# Side-chain replacements in an antibody Fv against arsenate reductase

The target is arsenate reductase, an enzyme that converts arsenate to arsenite. The site centres on a helix rich in charged residues and the loop that follows it.

Target sequence: MKVYGLRACDTCRKAIRALAEAGHDPVLVDVRETPLDDATRARFLDAFGERLLNTRSTTWRGLPEAERARPPGEILADHPAAMKRPVIETGTGALHLGWDAGVRSALL

Starting Fv: VH: QVQLQESGAGLVKPSETLSLTCGVAGGKINGRLYSWIRQPPGKGLEWIGEIVVGVFTDYNPSLKSRVTISVDTSKSQFSLKLSSVTAADTAVYYCARYGYDPPTRTRSSYWGQGTLVTVSS VL: DIQMTQSPSILSASVGDRVTITCRASQSVGNELAWYQQKPGKAPTLVIYDATNLKSGVPSRFSGTESGTEFTLTISSLQPDDFATYYCQQYDSLPRTFGQGTKLEIK

Co-folded model of the target and the binder:
Amino acid sequence: MKVYGLRACDTCRKAIRALAEAGHDPVLVDVRETPLDDATRARFLDAFGERLLNTRSTTWRGLPEAERARPPGEILADHPAAMKRPVIETGTGALHLGWDAGVRSALL
Amino acid sequence: QVQLQESGAGLVKPSETLSLTCGVAGGKINGRLYSWIRQPPGKGLEWIGEIVVGVFTDYNPSLKSRVTISVDTSKSQFSLKLSSVTAADTAVYYCARYGYDPPTRTRSSYWGQGTLVTVSS
Amino acid sequence: DIQMTQSPSILSASVGDRVTITCRASQSVGNELAWYQQKPGKAPTLVIYDATNLKSGVPSRFSGTESGTEFTLTISSLQPDDFATYYCQQYDSLPRTFGQGTKLEIK
Repeated sequence: MKVYGLRACDTCRKAIRALAEAGHDPVLVDVRETPLDDATRARFLDAFGERLLNTRSTTWRGLPEAERARPPGEILADHPAAMKRPVIETGTGALHLGWDAGVRSALL
Repeated sequence: QVQLQESGAGLVKPSETLSLTCGVAGGKINGRLYSWIRQPPGKGLEWIGEIVVGVFTDYNPSLKSRVTISVDTSKSQFSLKLSSVTAADTAVYYCARYGYDPPTRTRSSYWGQGTLVTVSS
Repeated sequence: DIQMTQSPSILSASVGDRVTITCRASQSVGNELAWYQQKPGKAPTLVIYDATNLKSGVPSRFSGTESGTEFTLTISSLQPDDFATYYCQQYDSLPRTFGQGTKLEIK
């Protein structure tokens, strides 16, 4: 089970702790340290669309208007911290976004 | 059944480093959450820190300048180092694992028996 | 840090009594609260997890409740084996924090 996010992200860390306690052997993929390749980024955008962009983040709000107007894939390639997190990929390849009650019910 | 066993020196001099090892038997160590907890004699429990093996480590802010938790997956062991100890660090030290109990499909916790570490000249 | 305040600190009771121990969190922890039992010279053992769920193998006379930031552990009919010290622990946020303990003593 892969958890895509940032090592310092509190939600990502809480998700990983819960998944580890549930016996899922989670692996963190820090998207700043290990940038998503184009294929993976496209799969996430196909699954979540604009939901994948964290427009409430300080990273997003700090971007110039011209930068925010670029295609989402290009924005996330240059600014990984603008990705909404975590993105959780199961062993079967199913994708989940965030750590709300619905995601917890599905994975725990 | 997962079993945990603390080992290490029971007496440590002030200003030196407390060093303990927890052996893990009867289960996988990878991708699991392990903790160190301590209890001064006659007092309550204090969480020291935890490791999600292969992922990250977190420490109690009150101790984080002095504490290191590490793992040796080849030996199925994880360790505690606490530097610059004083008499206030005298306690029973426990290692613990939080986790899933597959037979019952419920949450569980596994604790070692504890080891007393005395800080004294 | 989330502070966990237990009451009472010491509880004297007789075999057969119904006893209740209270734990209050300084802020919301959801249902991410455990109750542990500890006997002298032994490690703590899990009694209740997720505020209300009985750990497998624990007698059904133990129960937990949750109301906002207030949690209780109840033993409906106290048995000799139940005299111990009880701790609540929150695991919603780091650092994980314990209550100061409640010593349950024979009257």

Binder residues carry H: for the heavy chain or L: for the light chain and are numbered sequentially along each; target residues have no prefix. All structures and effects on binding come from computation, not experiment. Each mutant is made from and compared with the current lead, initially the starting Fv.

## 1. H:V55→I

H:V55 in CDR-H2 rests against I16. Introducing isoleucine leaves predicted affinity about the same, and the current lead stands. H:I55 keeps I16, reaches P26 and L28, and makes a backbone hydrogen bond to R7, but these additions apparently bring little net benefit.

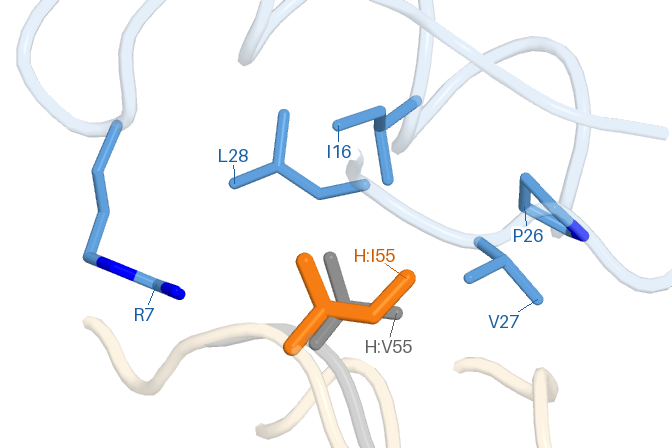
H:V55→I beside R7, I16, P26 and L28, with the old side chain gray, the new one orange and target residues blue. These views use one predicted model apiece and draw its polar contacts as dashes; the description keeps to bonds found in a majority of the models.

## 2. H:G31→L

H:G31 in CDR-H1 only grazes A20, D25 and P26. Versus the current lead, the leucine mutant is predicted to bind worse and is dropped. Its pose is uncertain; the position may lack room for leucine or need glycine's backbone flexibility.

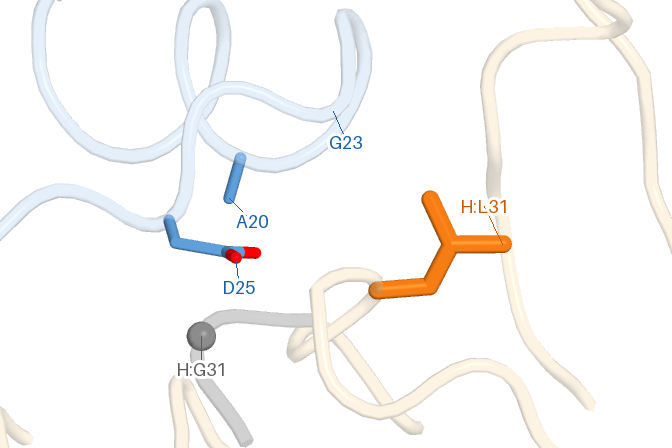
H:G31→L laid onto the earlier design's pose, near A20, G23 and D25.

## 3. H:F56→G

H:F56 in CDR-H2 lies across R13, I16 and R17. With glycine in its place, predicted affinity decreases sharply, so phenylalanine stays. The mutant cannot be placed reliably. Removing the ring probably uncovers I16 and the nonpolar stems of both arginines.

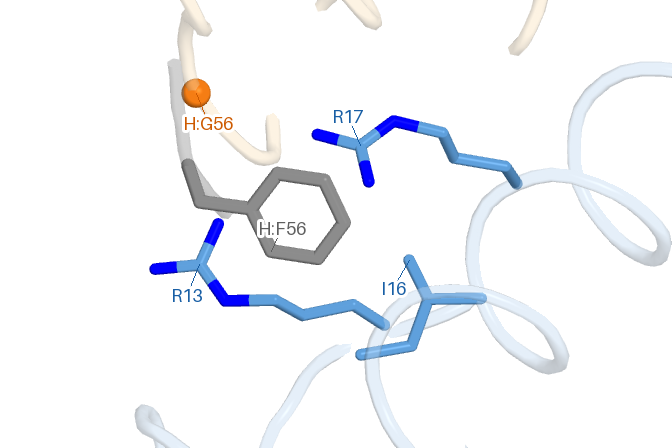
H:F56→G with R13, I16 and R17.

## 4. L:D92→Y

L:D92 in CDR-L3 holds K14 through a salt bridge and a backbone hydrogen bond. Modelling tyrosine here suggests essentially unchanged binding, and the replacement is not adopted. Only the backbone bond survives, implying that the salt bridge adds little.

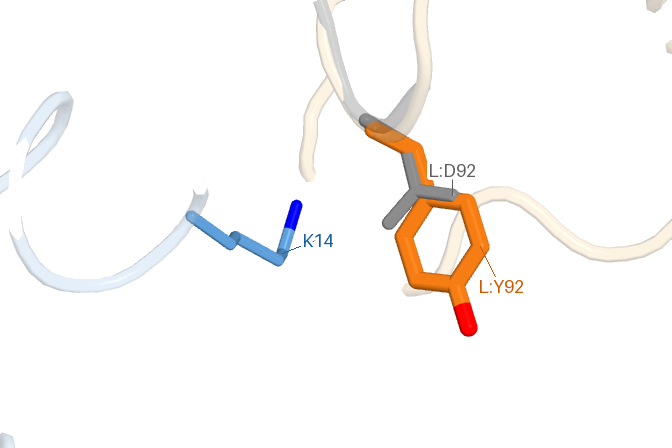
L:D92→Y with K14.

## 5. H:T57→Q

H:T57 in CDR-H2 has only marginal contact with R13. The glutamine mutant roughly ties on predicted affinity with the current lead, which is retained. H:Q57 gains a hydrogen bond to R13, but through the backbone, so its longer side chain probably offers little.

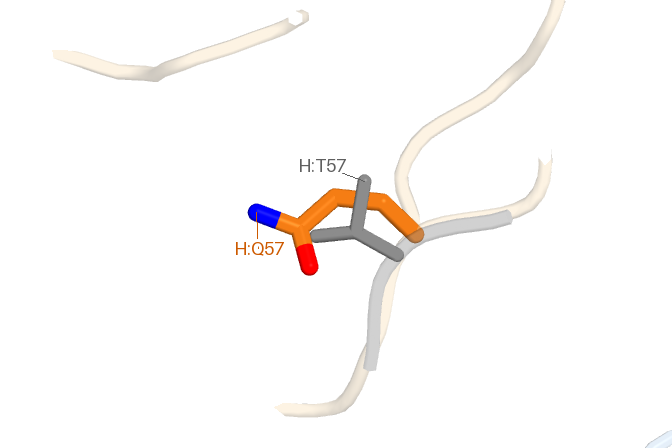
H:T57→Q, with no target residue close enough to be drawn.

## 6. H:P102→V

H:P102 in CDR-H3 makes no persistent contact with the target. Introducing valine greatly raises predicted affinity, and this mutant becomes the current lead.

H:V102 meets the target's C-terminal L108, and H:Y100 gains packing against E21, although the H:D58 salt bridge to R17 is lost. The gain plausibly comes from pairing two hydrophobic side chains, perhaps helped by releasing proline's constraint on the loop.

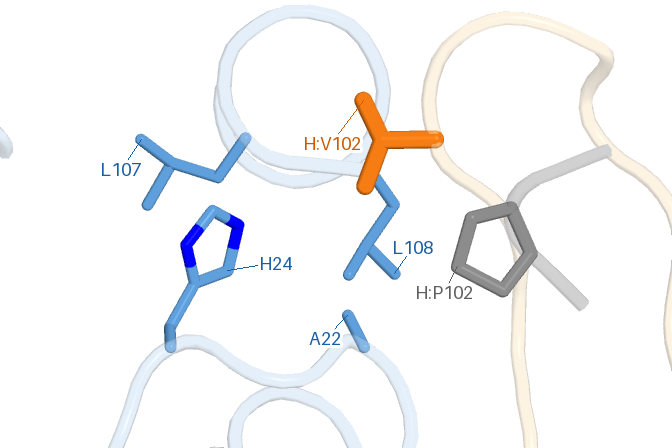
H:P102→V near A22, H24, L107 and L108, with the old binder laid onto the new pose.

## 7. H:E50→W

H:E50 in CDR-H2 forms a salt bridge with R17. Versus the current lead, the tryptophan mutant is predicted to bind far worse and is discarded. No dependable pose emerges. Lost charge pairing and crowding by the large ring are both possible causes.

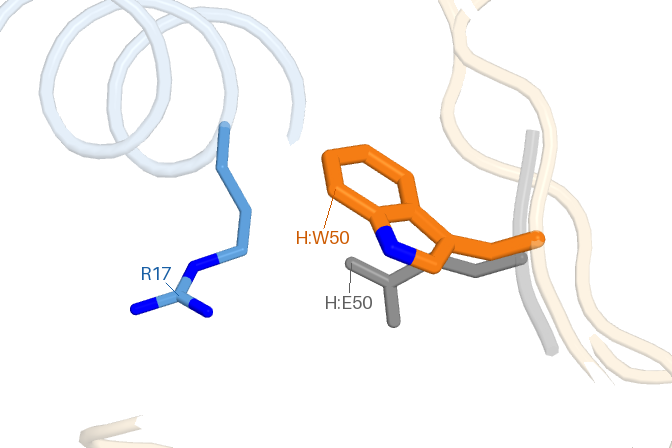
H:E50→W with R17.

## 8. H:R32→N

H:R32 in CDR-H1 lies against G23 and forms a salt bridge with D25. Predicted affinity decreases following replacement with asparagine, so arginine is kept. H:N32 merely brushes A20 and D25, and H:K28 also loses its packing against D25. The shorter, neutral side chain seems unable to hold this loop.

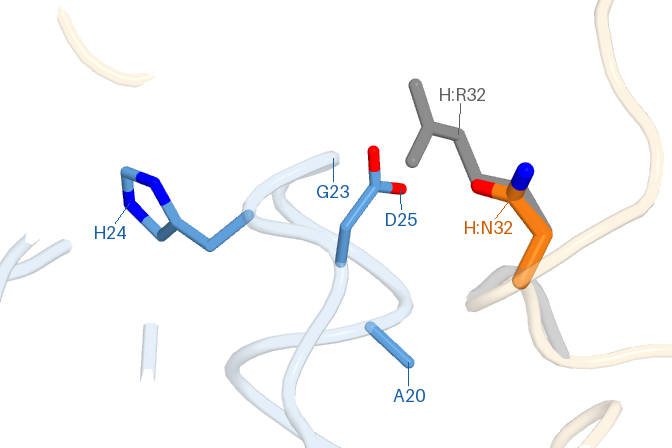
H:R32→N with A20, G23, H24 and D25.

## 9. H:G99→A

H:G99 in CDR-H3 is in faint contact with E21. Modelling alanine suggests better binding, and the replacement joins H:P102→V in the current lead.

H:A99 itself still only skims E21. The gains appear in CDR-H2, where H:V52 packs against R17 and A20 and H:D58 recovers its salt bridge to R17. The effect is probably indirect: alanine restricts the backbone more than glycine and may help seat the Fv on the helix.

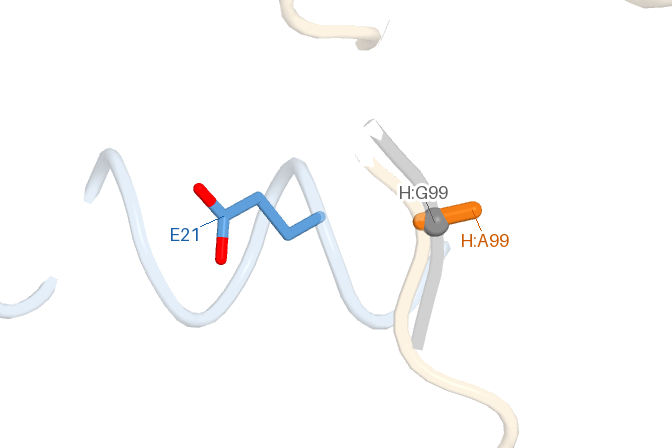
H:G99→A with E21.

## 10. H:V55→Y

H:V55 still contacts I16. Against the current lead, the tyrosine mutant loses on predicted affinity and is set aside.

H:Y55 touches I16 and P26 and hydrogen-bonds to the P26 backbone, while H:R32 gains bonds to the backbones of G23 and H24. However, H:V52 loses I16 and A20, and H:T57 loses a backbone bond to R13. Since isoleucine is tolerated here, the bulkier ring may shift CDR-H2 off the helix.

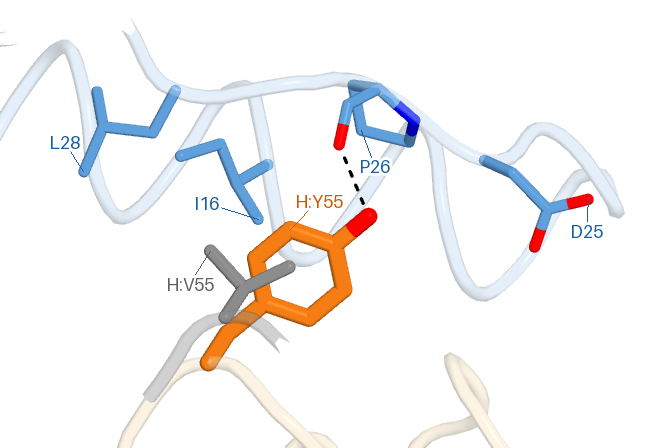
H:V55→Y with I16, D25, P26 and L28.

## 11. L:D92→F

L:D92 engages K14 through both its charge and its backbone. Introducing phenylalanine keeps predicted affinity about level, and the current lead is unchanged. As with tyrosine, the salt bridge goes while the backbone hydrogen bond persists, apparently at little cost.

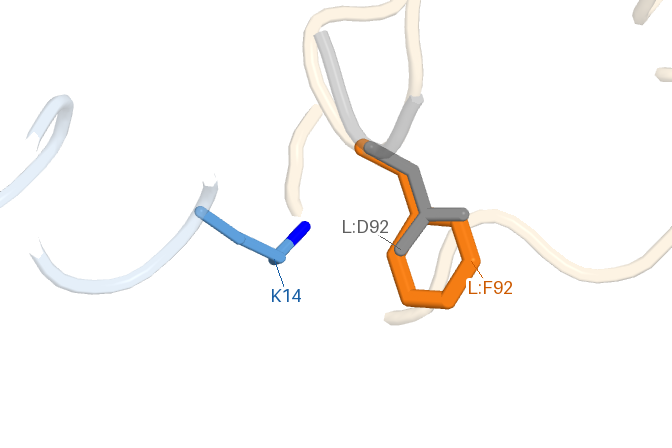
L:D92→F with K14.

## 12. H:Y98→W

H:Y98 in CDR-H3 sits against E21. The tryptophan mutant is expected to bind about as well as the current lead and is not carried forward. H:W98 preserves the contact, H:L33 gains A20, and H:R97 hydrogen-bonds to the backbones of A20 and E21. Either ring seems adequate; the contacts do not explain why the additions bring no gain.

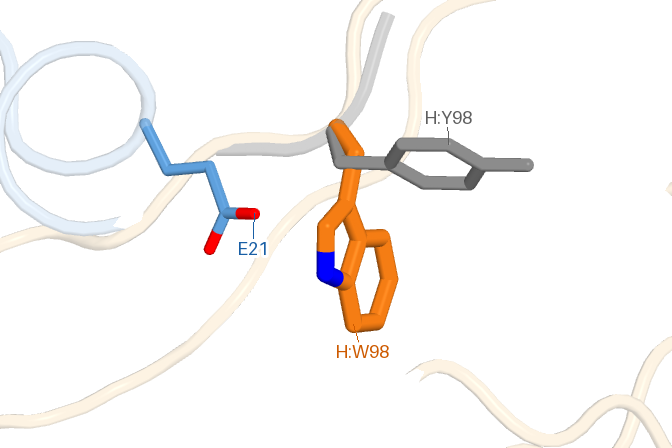
H:Y98→W with E21.

## 13. L:R96→E

L:R96 in CDR-L3 forms a salt bridge with E21 but lies near the like-charged R17. Following this charge reversal, predicted affinity decreases steeply, and the mutant is rejected.

L:E96 pairs with R17 instead of E21. H:E50 gains packing against R17, but H:V52 loses its contact with that residue and H:D58 its salt bridge. With two acidic partners already serving R17, a third probably competes with them while depriving E21 of a positive partner.

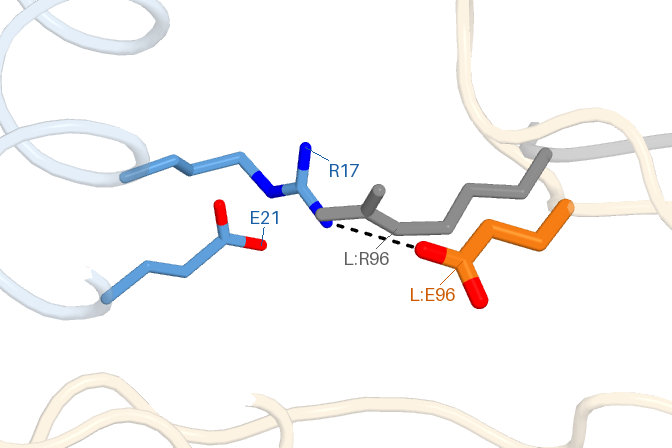
L:R96→E with R17 and E21.

## 14. H:K28→S

H:K28 in CDR-H1 packs against D25 and forms a salt bridge with it. Modelling serine suggests little change in binding, so the current lead stands. H:S28 has no lasting target contact, and the bridge from H:D58 to R17 also disappears. The lysine may be dispensable because H:R32 also pairs with D25.

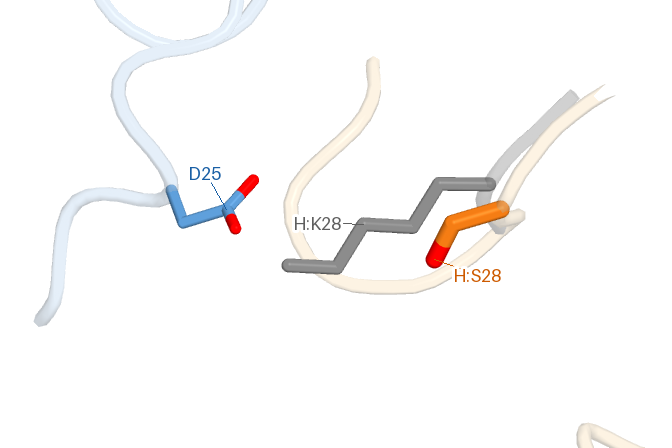
H:K28→S with D25.

## 15. L:D92→G

Glycine removes the L:D92 side chain that pairs with K14. Against the current lead, the mutant roughly ties on predicted affinity and is not adopted. The backbone hydrogen bond again remains. Glycine, phenylalanine and tyrosine all behave alike, suggesting that the side chain here matters little.

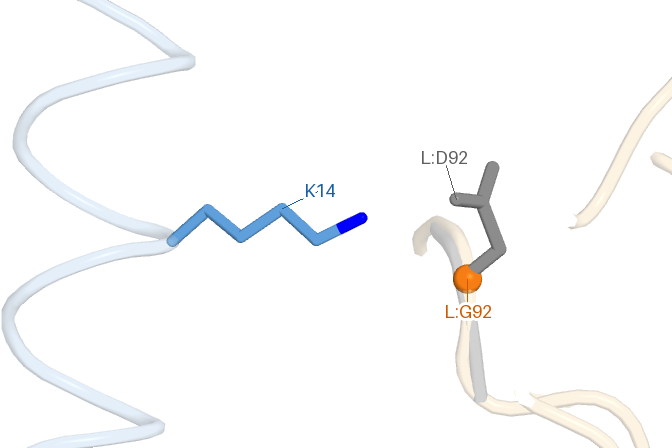
L:D92→G with K14.

## 16. H:Y100→S

H:Y100 in CDR-H3 shares a backbone-to-backbone hydrogen bond with E21 and packs against E21, A22 and L108. Introducing serine greatly lowers predicted affinity, so tyrosine stays.

H:S100 retains the hydrogen bond and the A22 contact but no longer packs against E21 or L108, and H:V52 loses A20. A small polar side chain probably leaves the hydrophobic patch at A22 and L108 poorly covered.

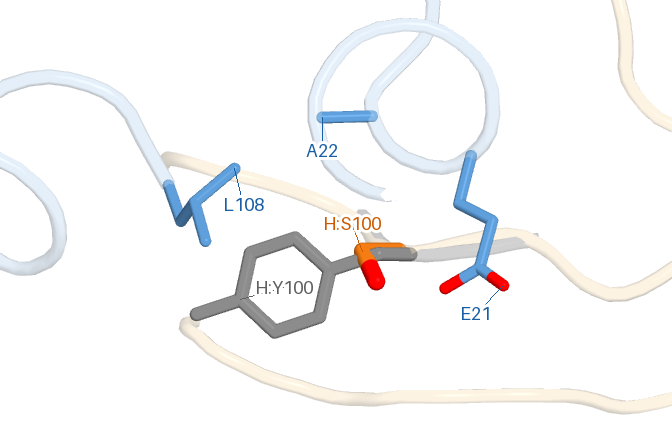
H:Y100→S with E21, A22 and L108.

## 17. H:Y100→W

Tryptophan enlarges the ring with which H:Y100 covers E21, A22 and L108. This mutant is predicted to bind about as well as the current lead, which is kept. H:W100 loses the packing against E21 but retains the backbone bond and both A22 and L108. Set beside serine, this suggests that a large side chain reaching L108 is what counts.

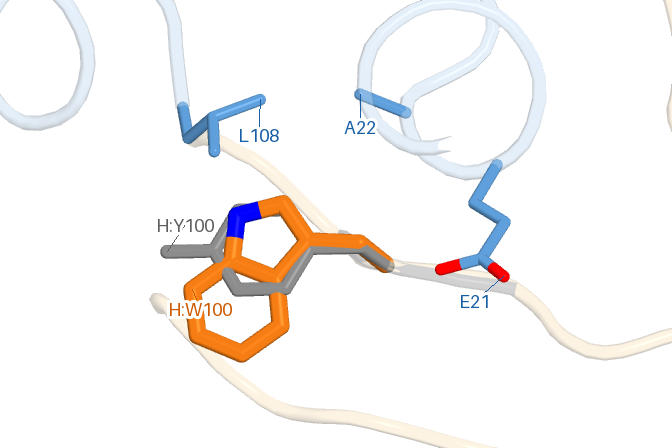
H:Y100→W with E21, A22 and L108.

## Final design

The best design carries H:G99→A + H:P102→V. It is predicted to bind far better than the starting Fv, and its interface is modelled with confidence.

Final Fv: VH: QVQLQESGAGLVKPSETLSLTCGVAGGKINGRLYSWIRQPPGKGLEWIGEIVVGVFTDYNPSLKSRVTISVDTSKSQFSLKLSSVTAADTAVYYCARYAYDVPTRTRSSYWGQGTLVTVSS VL: DIQMTQSPSILSASVGDRVTITCRASQSVGNELAWYQQKPGKAPTLVIYDATNLKSGVPSRFSGTESGTEFTLTISSLQPDDFATYYCQQYDSLPRTFGQGTKLEIK

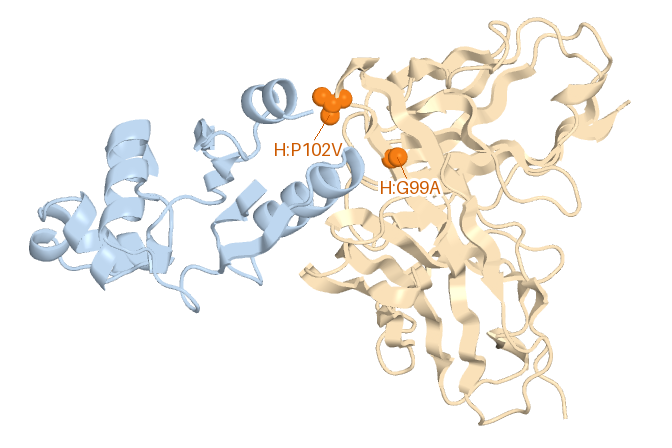
The final complex, with the target pale blue, the binder pale orange and the side chains of H:G99→A + H:P102→V as orange spheres.

## What the target wants from a binder

The predictions favor hydrophobic cover in two places. Around A22 and L108, they favor a large aromatic at H:100 and valine over proline at H:102, with alanine over glycine at nearby H:99. Around I16, they favor the ring of H:F56 and a modest aliphatic side chain at H:55, alongside the packing of H:V52.

They also favor opposite charges at specific positions: H:E50 for R17, L:R96 for E21 and H:R32 for D25. Not every salt bridge appears necessary, since those of H:K28 and L:D92 can each be removed at little predicted cost. H:57 also tolerates glutamine, and H:98 tryptophan.

The changes to avoid, by these predictions, are removing the rings at H:56 or H:100, giving up any of those three charge pairings, and adding bulk such as leucine at H:31 or tyrosine at H:55.